# Self-Test: Reading a Helix-and-Strand Interface on ATP Synthase Subunit Delta

## The chemical problem

How can a small protein hold a surface that is greasy in the middle and charged at the rim? The target is ATP synthase subunit delta from Alphaproteobacteria, part of the enzyme that makes ATP. The site combines a β-strand edge, whose backbone can pair with another strand, with a groove of aliphatic and aromatic side chains between strands and helices. Polar and positively charged residues surround the groove. A binder has to fill the greasy part snugly, satisfy the backbone edge and manage the charges.

The structures and the outcomes below are all computed, by comparing interface scores from a structure prediction model, and none is measured. Whether any of these designs really binds is unknown.

Target sequence: MNQSSSDYAVGLPGRYALSLFEIAQEEKNINFIKEIDNQLLAIAKIVETNNDLNLIIKSPIFSAEEQLSIMNDILESIKVEKIIKNFIGVLCENRRLFLLPDIIKSFHLSLLNFNKQATAKITTAAPISDEQKENIKSMLSDHFSLDIDLEINVDEEILGGLIVQMGSKMIDSSLLTRLKSIKNVMNEV

Starting binder, the first baseline: SEEPEFDVDDPESLRRLKRLWEKYGVRAYGDDGEELTFEQMSKETLRFLYVYMMMLLRYKRDNQ

Computed backbone of the complex, before any changes:
Amino acid sequence: MNQSSSDYAVGLPGRYALSLFEIAQEEKNINFIKEIDNQLLAIAKIVETNNDLNLIIKSPIFSAEEQLSIMNDILESIKVEKIIKNFIGVLCENRRLFLLPDIIKSFHLSLLNFNKQATAKITTAAPISDEQKENIKSMLSDHFSLDIDLEINVDEEILGGLIVQMGSKMIDSSLLTRLKSIKNVMNEV
Amino acid sequence: SEEPEFDVDDPESLRRLKRLWEKYGVRAYGDDGEELTFEQMSKETLRFLYVYMMMLLRYKRDNQ
Repeated sequence: MNQSSSDYAVGLPGRYALSLFEIAQEEKNINFIKEIDNQLLAIAKIVETNNDLNLIIKSPIFSAEEQLSIMNDILESIKVEKIIKNFIGVLCENRRLFLLPDIIKSFHLSLLNFNKQATAKITTAAPISDEQKENIKSMLSDHFSLDIDLEINVDEEILGGLIVQMGSKMIDSSLLTRLKSIKNVMNEV
Repeated sequence: SEEPEFDVDDPESLRRLKRLWEKYGVRAYGDDGEELTFEQMSKETLRFLYVYMMMLLRYKRDNQ
């Protein structure tokens, strides 16, 4: 069992995190989503290092209004995006503020997963031109309906072909991998 | 607008893709790093393989 799969994919914190992620995606700009993540992590750090604040978000003794007032002070000091301020308000109103640390963790994991899908790592044996790079980016972005960011790596040791990795998937036509495959078969005899 | 040339549910599209995959000695790896056979690939992976093959063909043409 993956340690974060139940927090990430299933459960109430995951559903809140997915909702926030979908709102952040409306900007269609991964850098905006990254900024949201940075601000959420800053909030999580403040909560983690302040025992009184940790108590306030977890204890049912505090009213929704008390929680919201305290959170707004923190949010103003960080100058968070409006969507974060609105989201925290909803958590307070619904008496779900105690979920905030798990929600932030789930949002961060969603971004990591999304970033892997939005980034293509490409390895070639020789440098590619800016025109070739733009063509590759366009082809990937058109097919996946997503603004794909390219990371180009030139590695003469692959000898030829193309290695493309997106997320956990990798496709490899390099000569190096083919030669390693032949070597491994011979060793298994 | 340009119609997609690849349909993962069309057997002829799969046959053409498999021929390209075999011709260029392509290896595909899943989430755990295990090499996949063509028949083990999910529809999502097959769509990715198609885009990969189009990129590879253009790359080879440009660098010949």

The binder is a 64-residue minibinder. Its short strand runs along the target's strand edge: the backbones of binder R27 and Y29 hydrogen-bond with those of target D172 and M170. Its second helix lies over the groove, where binder F48 packs against target F144, V164, M166, K169 and I171. Each trial changes the current baseline, and a substitution is kept only if the computed result improves. Try to answer each question before reading on.

## Trial 1: R58->Q

Binder R58 sits late in helix 2 and packs against target N135. What happens when this long, charged side chain becomes a shorter, neutral amide?

Result: computed binding shows no clear change, and the baseline stays as it is. Q58 only grazes target M139, while the nearby binder D62 now packs against target Q132. The likely reason is that R58 has no charged partner here, so little is lost with its charge.

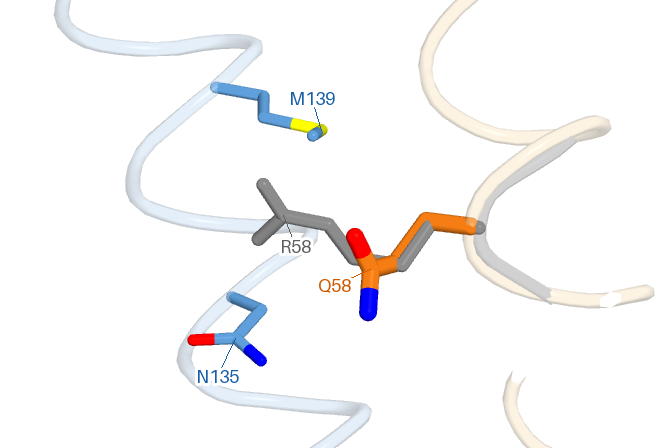
Close-up of R58->Q with target residues N135 and M139; the old side chain is gray, the new one orange and the target's residues blue. In every panel, a dashed line is a polar contact in that particular model; the description keeps to bonds found in a majority of the models.

## Trial 2: E44->D/Y52->F/R58->N

All three residues are on helix 2. Binder E44 forms a salt bridge with target K169. Binder Y52 packs on target L162, V164, I171 and S173, and its hydroxyl hydrogen-bonds to S173 and to the backbone of L162 and S173. R58 packs on N135. Can the helix give up reach and polar groups together?

Result: the set is computed to be neither clearly favorable nor clearly unfavorable, so it is not kept. D44 makes only slight contact with K169, F52 keeps all of the tyrosine's packing without its hydrogen bonds, and N58 touches N135 and M139 lightly. Perhaps the preserved ring packing offsets the lost polar contacts, but the trial cannot separate the three effects.

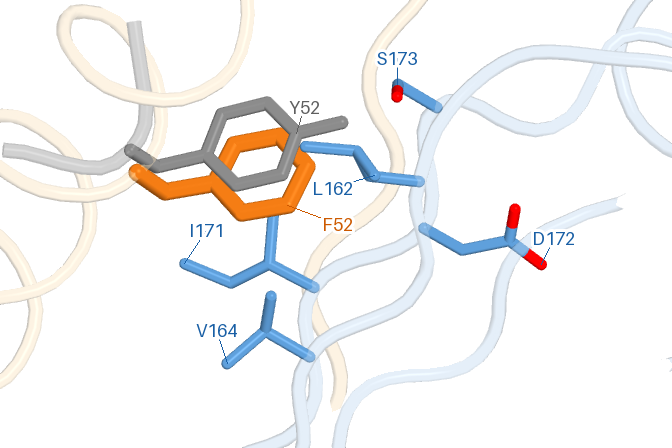
Close-up of Y52->F with target residues L162, V164, I171, D172 and S173.

## Trial 3: G30->F/E44->F/L56->I

Binder G30, in the loop beside the strand, lies close to target S168. E44 holds its salt bridge with K169, and binder L56 on helix 2 lightly touches target L162 and S173. What follows from two new phenylalanines and a reshaped aliphatic side chain?

Result: the combination is computed to be strongly unfavorable, and the baseline is unchanged. The predicted pose is too uncertain for the new contacts to be read. One plausible contributor is the loss of negative charge facing K169, though any of the three substitutions could be responsible.

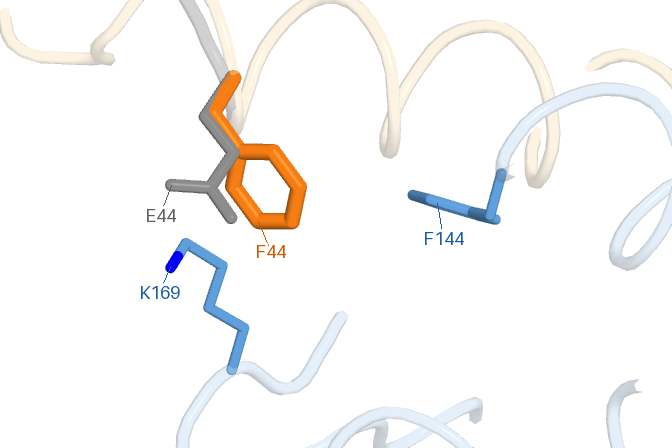
Close-up of E44->F, laid onto the earlier design's pose, with target residues F144 and K169.

## Trial 4: M55->I/L56->F

Binder M55 packs on target M139, L140 and V164, while its neighbor L56 only lightly touches L162 and S173. What does a branched side chain at one position and an aromatic ring at the other do?

Result: computed binding goes up, and both substitutions join the baseline. I55 packs on I136, M139 and L140, and F56 now packs firmly on L162 and S173. Y52 loses its packing on S173, and binder N63 loses a hydrogen bond to Q132. The larger ring at 56 probably covers more of the surface, but the two changes are not tested apart.

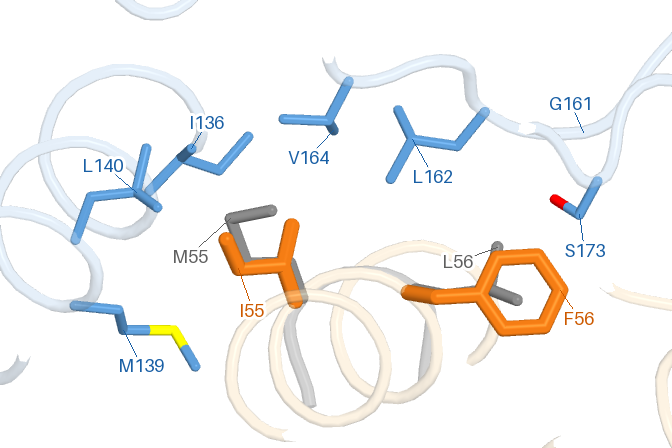
Close-up of M55->I/L56->F with target residues I136, M139, L140, G161, L162, V164 and S173.

## Trial 5: Y52->S

In the current baseline, Y52 packs on L162, V164 and I171 and still hydrogen-bonds to S173 and to the backbone of L162 and S173. Can a small serine replace this well-connected tyrosine?

Result: yes, by prediction; the substitution is computed to be favorable and is carried forward. S52 keeps contact with V164 and I171 only. Around it, binder V26 gains packing on S173, F48 on Q165 and I55 on L162, while F56 loses L162. The smaller side chain may give its neighbors room to settle closer, which would make up for the missing hydrogen bonds.

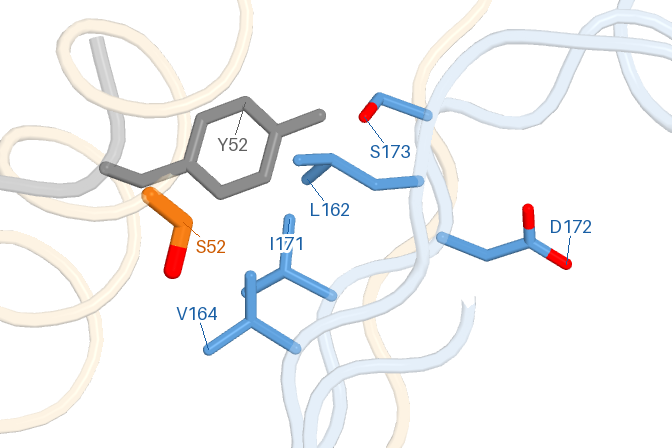
Close-up of Y52->S with target residues L162, V164, I171, D172 and S173.

## Trial 6: P4->F/R16->N/T45->D

Binder P4, in a loop, and R16, on helix 1, have no steady contact with the target. Binder T45, on helix 2, packs on K169. What do these three do together?

Result: computed binding improves, and all three enter the baseline. D45 forms a salt bridge with K169, and binder D31 also packs on that lysine. F4 and N16 still have no steady target contact. Opposite charges meeting at K169 are the likeliest explanation, although a share from the two distant substitutions cannot be excluded.

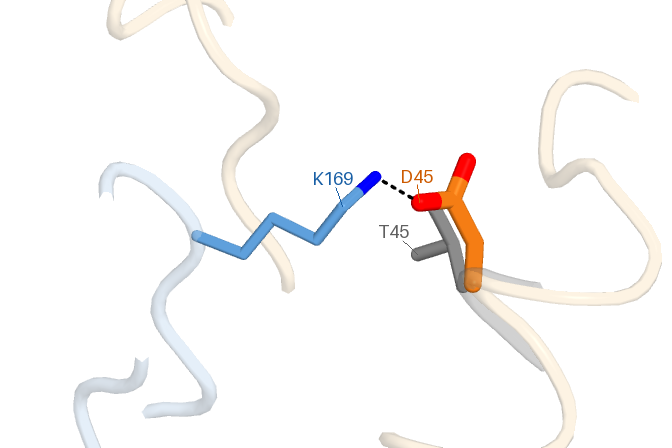
Close-up of T45->D with target residue K169.

## Trial 7: N16->E/F48->L/S52->G

N16 is away from the target. F48 packs on F144, V164, Q165, M166, K169, M170 and I171, and S52 packs on V164 and I171. How much does trimming the center of the helix matter?

Result: very little, by computation; the variant ranks level with the baseline and is not kept. L48 retains F144, M166, K169 and I171, G52 barely reaches V164 and I171, and E16 remains off the interface. Leucine is still greasy, which may be enough to hold the core of the contact.

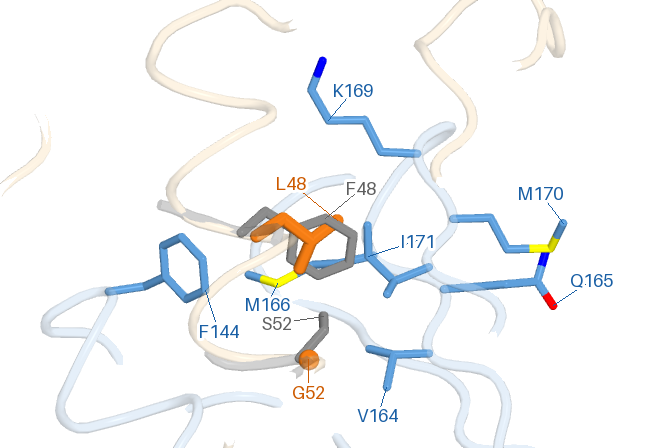
Close-up of F48->L/S52->G with target residues F144, V164, Q165, M166, K169, M170 and I171.

## Trial 8: K60->L

Binder K60 is on helix 2 but has no steady target contact. Does a greasy side chain here find something to hold?

Result: no difference is computed, and the baseline stands. L60 also lacks steady contact, which fits a position that faces away from the target.

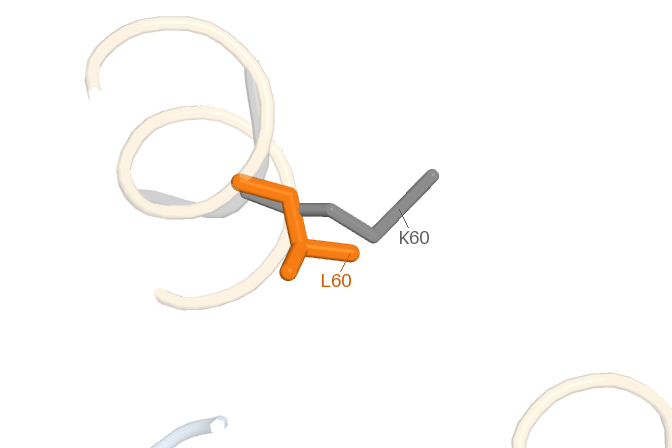
Close-up of K60->L, where no target residue is close enough to be drawn.

## Trial 9: R27->L/V51->I/I55->V

R27 pairs through its backbone with D172, packs on T177 and hydrogen-bonds to S181. Binder V51 packs on L140, H143 and F144, and I55 on I136, M139, L140 and L162. Do these positions tolerate a lost charge and small changes in aliphatic size?

Result: apparently so, since computed binding stays about where it was; the set is not kept. L27 keeps the backbone pairing and T177 but not the S181 hydrogen bond. I51 and V55 keep every packing partner, as might be expected when one aliphatic side chain replaces another. Binder R47 gains a backbone hydrogen bond to H143, and F48 loses F144.

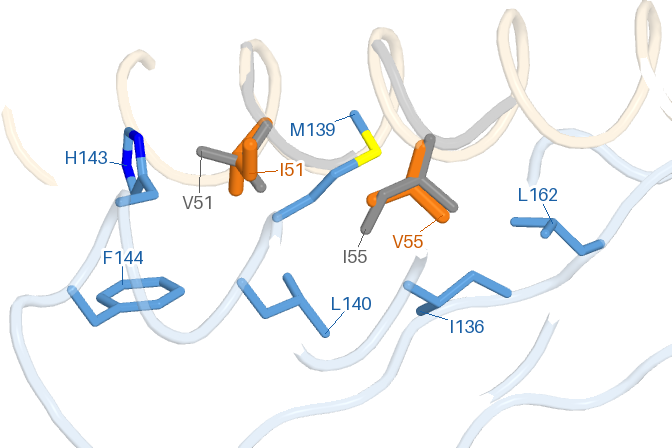
Close-up of I55->V/V51->I with target residues I136, M139, L140, H143, F144 and L162.

## Trial 10: V51->T

V51 again packs on L140, H143 and F144. What if a similarly sized side chain brings a hydroxyl?

Result: the change is computed to be neutral, and valine stays. T51 hydrogen-bonds to H143 and packs on it, but loses L140 and F144. Elsewhere, D31 loses a hydrogen bond to S168, and F48 loses Q165 and M170. A polar gain may be roughly cancelling a greasy loss.

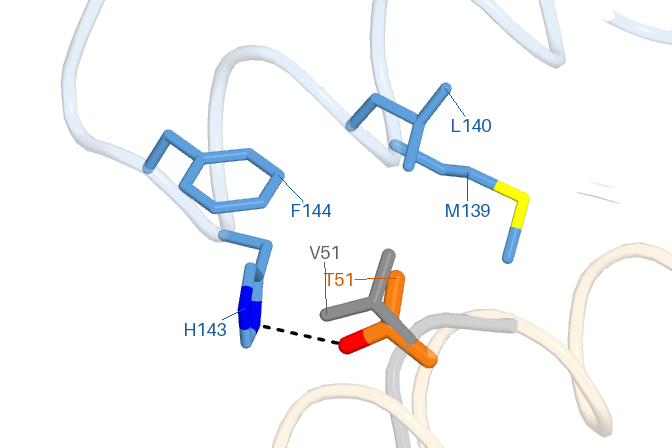
Close-up of V51->T with target residues M139, L140, H143 and F144.

## Trial 11: Y50->W

Binder Y50, on helix 2, packs on target H143. Does a larger aromatic ring improve on it?

Result: computed binding barely moves, and tyrosine is retained. W50 packs on the same histidine, so one aromatic side chain seems to do the work of the other.

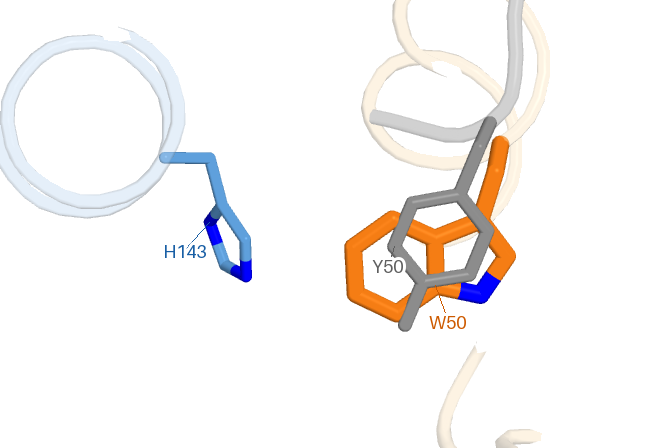
Close-up of Y50->W with target residue H143.

## Trial 12: F48->I

F48 has the broadest set of contacts in the baseline, the seven target residues listed in Trial 7. What happens when its ring alone is replaced by a branched aliphatic side chain?

Result: there is no clear computed change, and F48 remains. I48 packs only on F144 and M166. Binder L36 and D45 gain packing on K169, while D31 loses its packing there and exchanges one hydrogen bond with S168 for a backbone pairing. These shifts nearby may compensate for the smaller side chain.

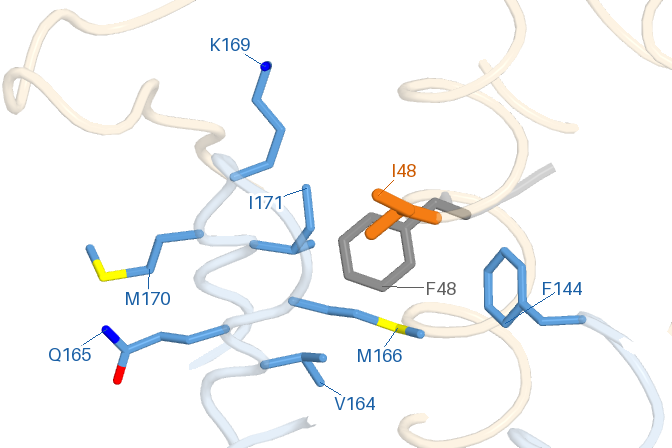
Close-up of F48->I with target residues F144, V164, Q165, M166, K169, M170 and I171.

## Trial 13: W21->M

Binder W21, on helix 1, has no steady target contact. Can a substitution here matter at all?

Result: it is computed to be favorable, and M21 joins the baseline. M21 does not touch the target steadily either, so the contacts do not explain the gain. An effect within the binder itself is possible but not shown.

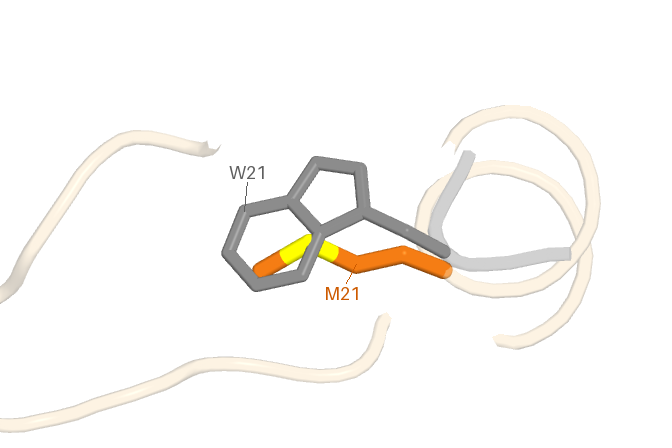
Close-up of W21->M, where no target residue is close enough to be drawn.

## Trial 14: L49->F

Binder L49, on helix 2, packs on target I171. Does an aromatic ring strengthen that contact?

Result: computed binding goes down sharply, and leucine stays. F49 still packs on I171, and binder V26 and M53 now do so as well, so the contact list does not account for the drop. The bulkier ring may simply fit poorly in this spot.

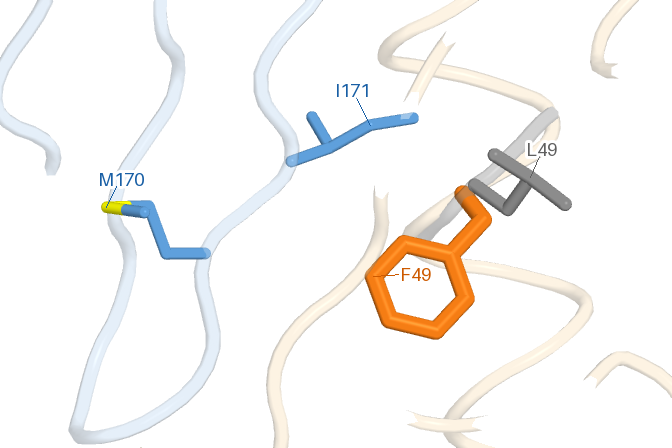
Close-up of L49->F with target residues M170 and I171.

## Trial 15: G25->K

Binder G25, in the loop before the strand, lies lightly against D172 and T177. What does a long, positively charged side chain do there?

Result: computed binding is essentially level, and glycine stays. K25 packs on target R178, while binder K23 loses its backbone hydrogen bond to that residue. Placing two positive charges together offers no obvious electrostatic benefit.

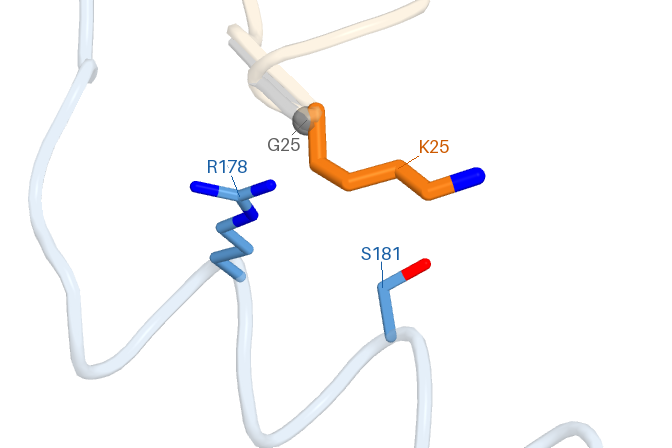
Close-up of G25->K with target residues R178 and S181.

## The final design

The best design is the baseline left by Trial 13. It carries P4->F, R16->N, W21->M, T45->D, Y52->S, M55->I and L56->F, and is computed to be far more favorable than the start.

Final binder: SEEFEFDVDDPESLRNLKRLMEKYGVRAYGDDGEELTFEQMSKEDLRFLYVSMMIFLRYKRDNQ

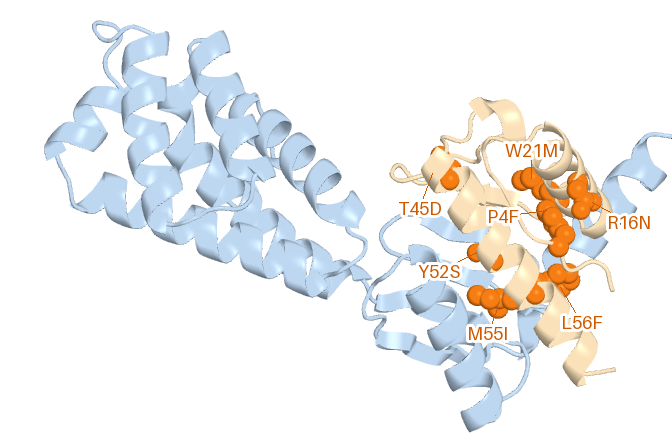
The whole final complex, with the target pale blue, the binder pale orange and the side chains that differ from the start shown as orange spheres.

## What this target wants from a binder

The predictions favor a greasy helix face over the groove. Position 48 needs a hydrophobic side chain: phenylalanine makes the most contacts, but isoleucine ranks level with it, as does leucine in a combined trial. Position 49 favors leucine, and phenylalanine there is the clearest single substitution to avoid. At 55, an aliphatic side chain suits I136, M139 and L140. At 56, phenylalanine looks promising beside S173, though its benefit was only seen together with M55->I.

Small can beat large: at 52, serine is predicted to outperform a tyrosine with more contacts of its own. Position 51 accepts valine, isoleucine or threonine, and position 50 accepts either aromatic tried against H143.

Near K169, negative charge is the sensible choice. Aspartate at 45 supplies it in an improved combination, and the greasy replacement at 44 appears in a strongly unfavorable one, so neither effect is isolated. Backbone pairing at 27 and 29 runs along the target's strand edge and is present in the final design, though no trial tests its removal. Finally, contacts alone are an incomplete guide, as the predicted gain at position 21 shows.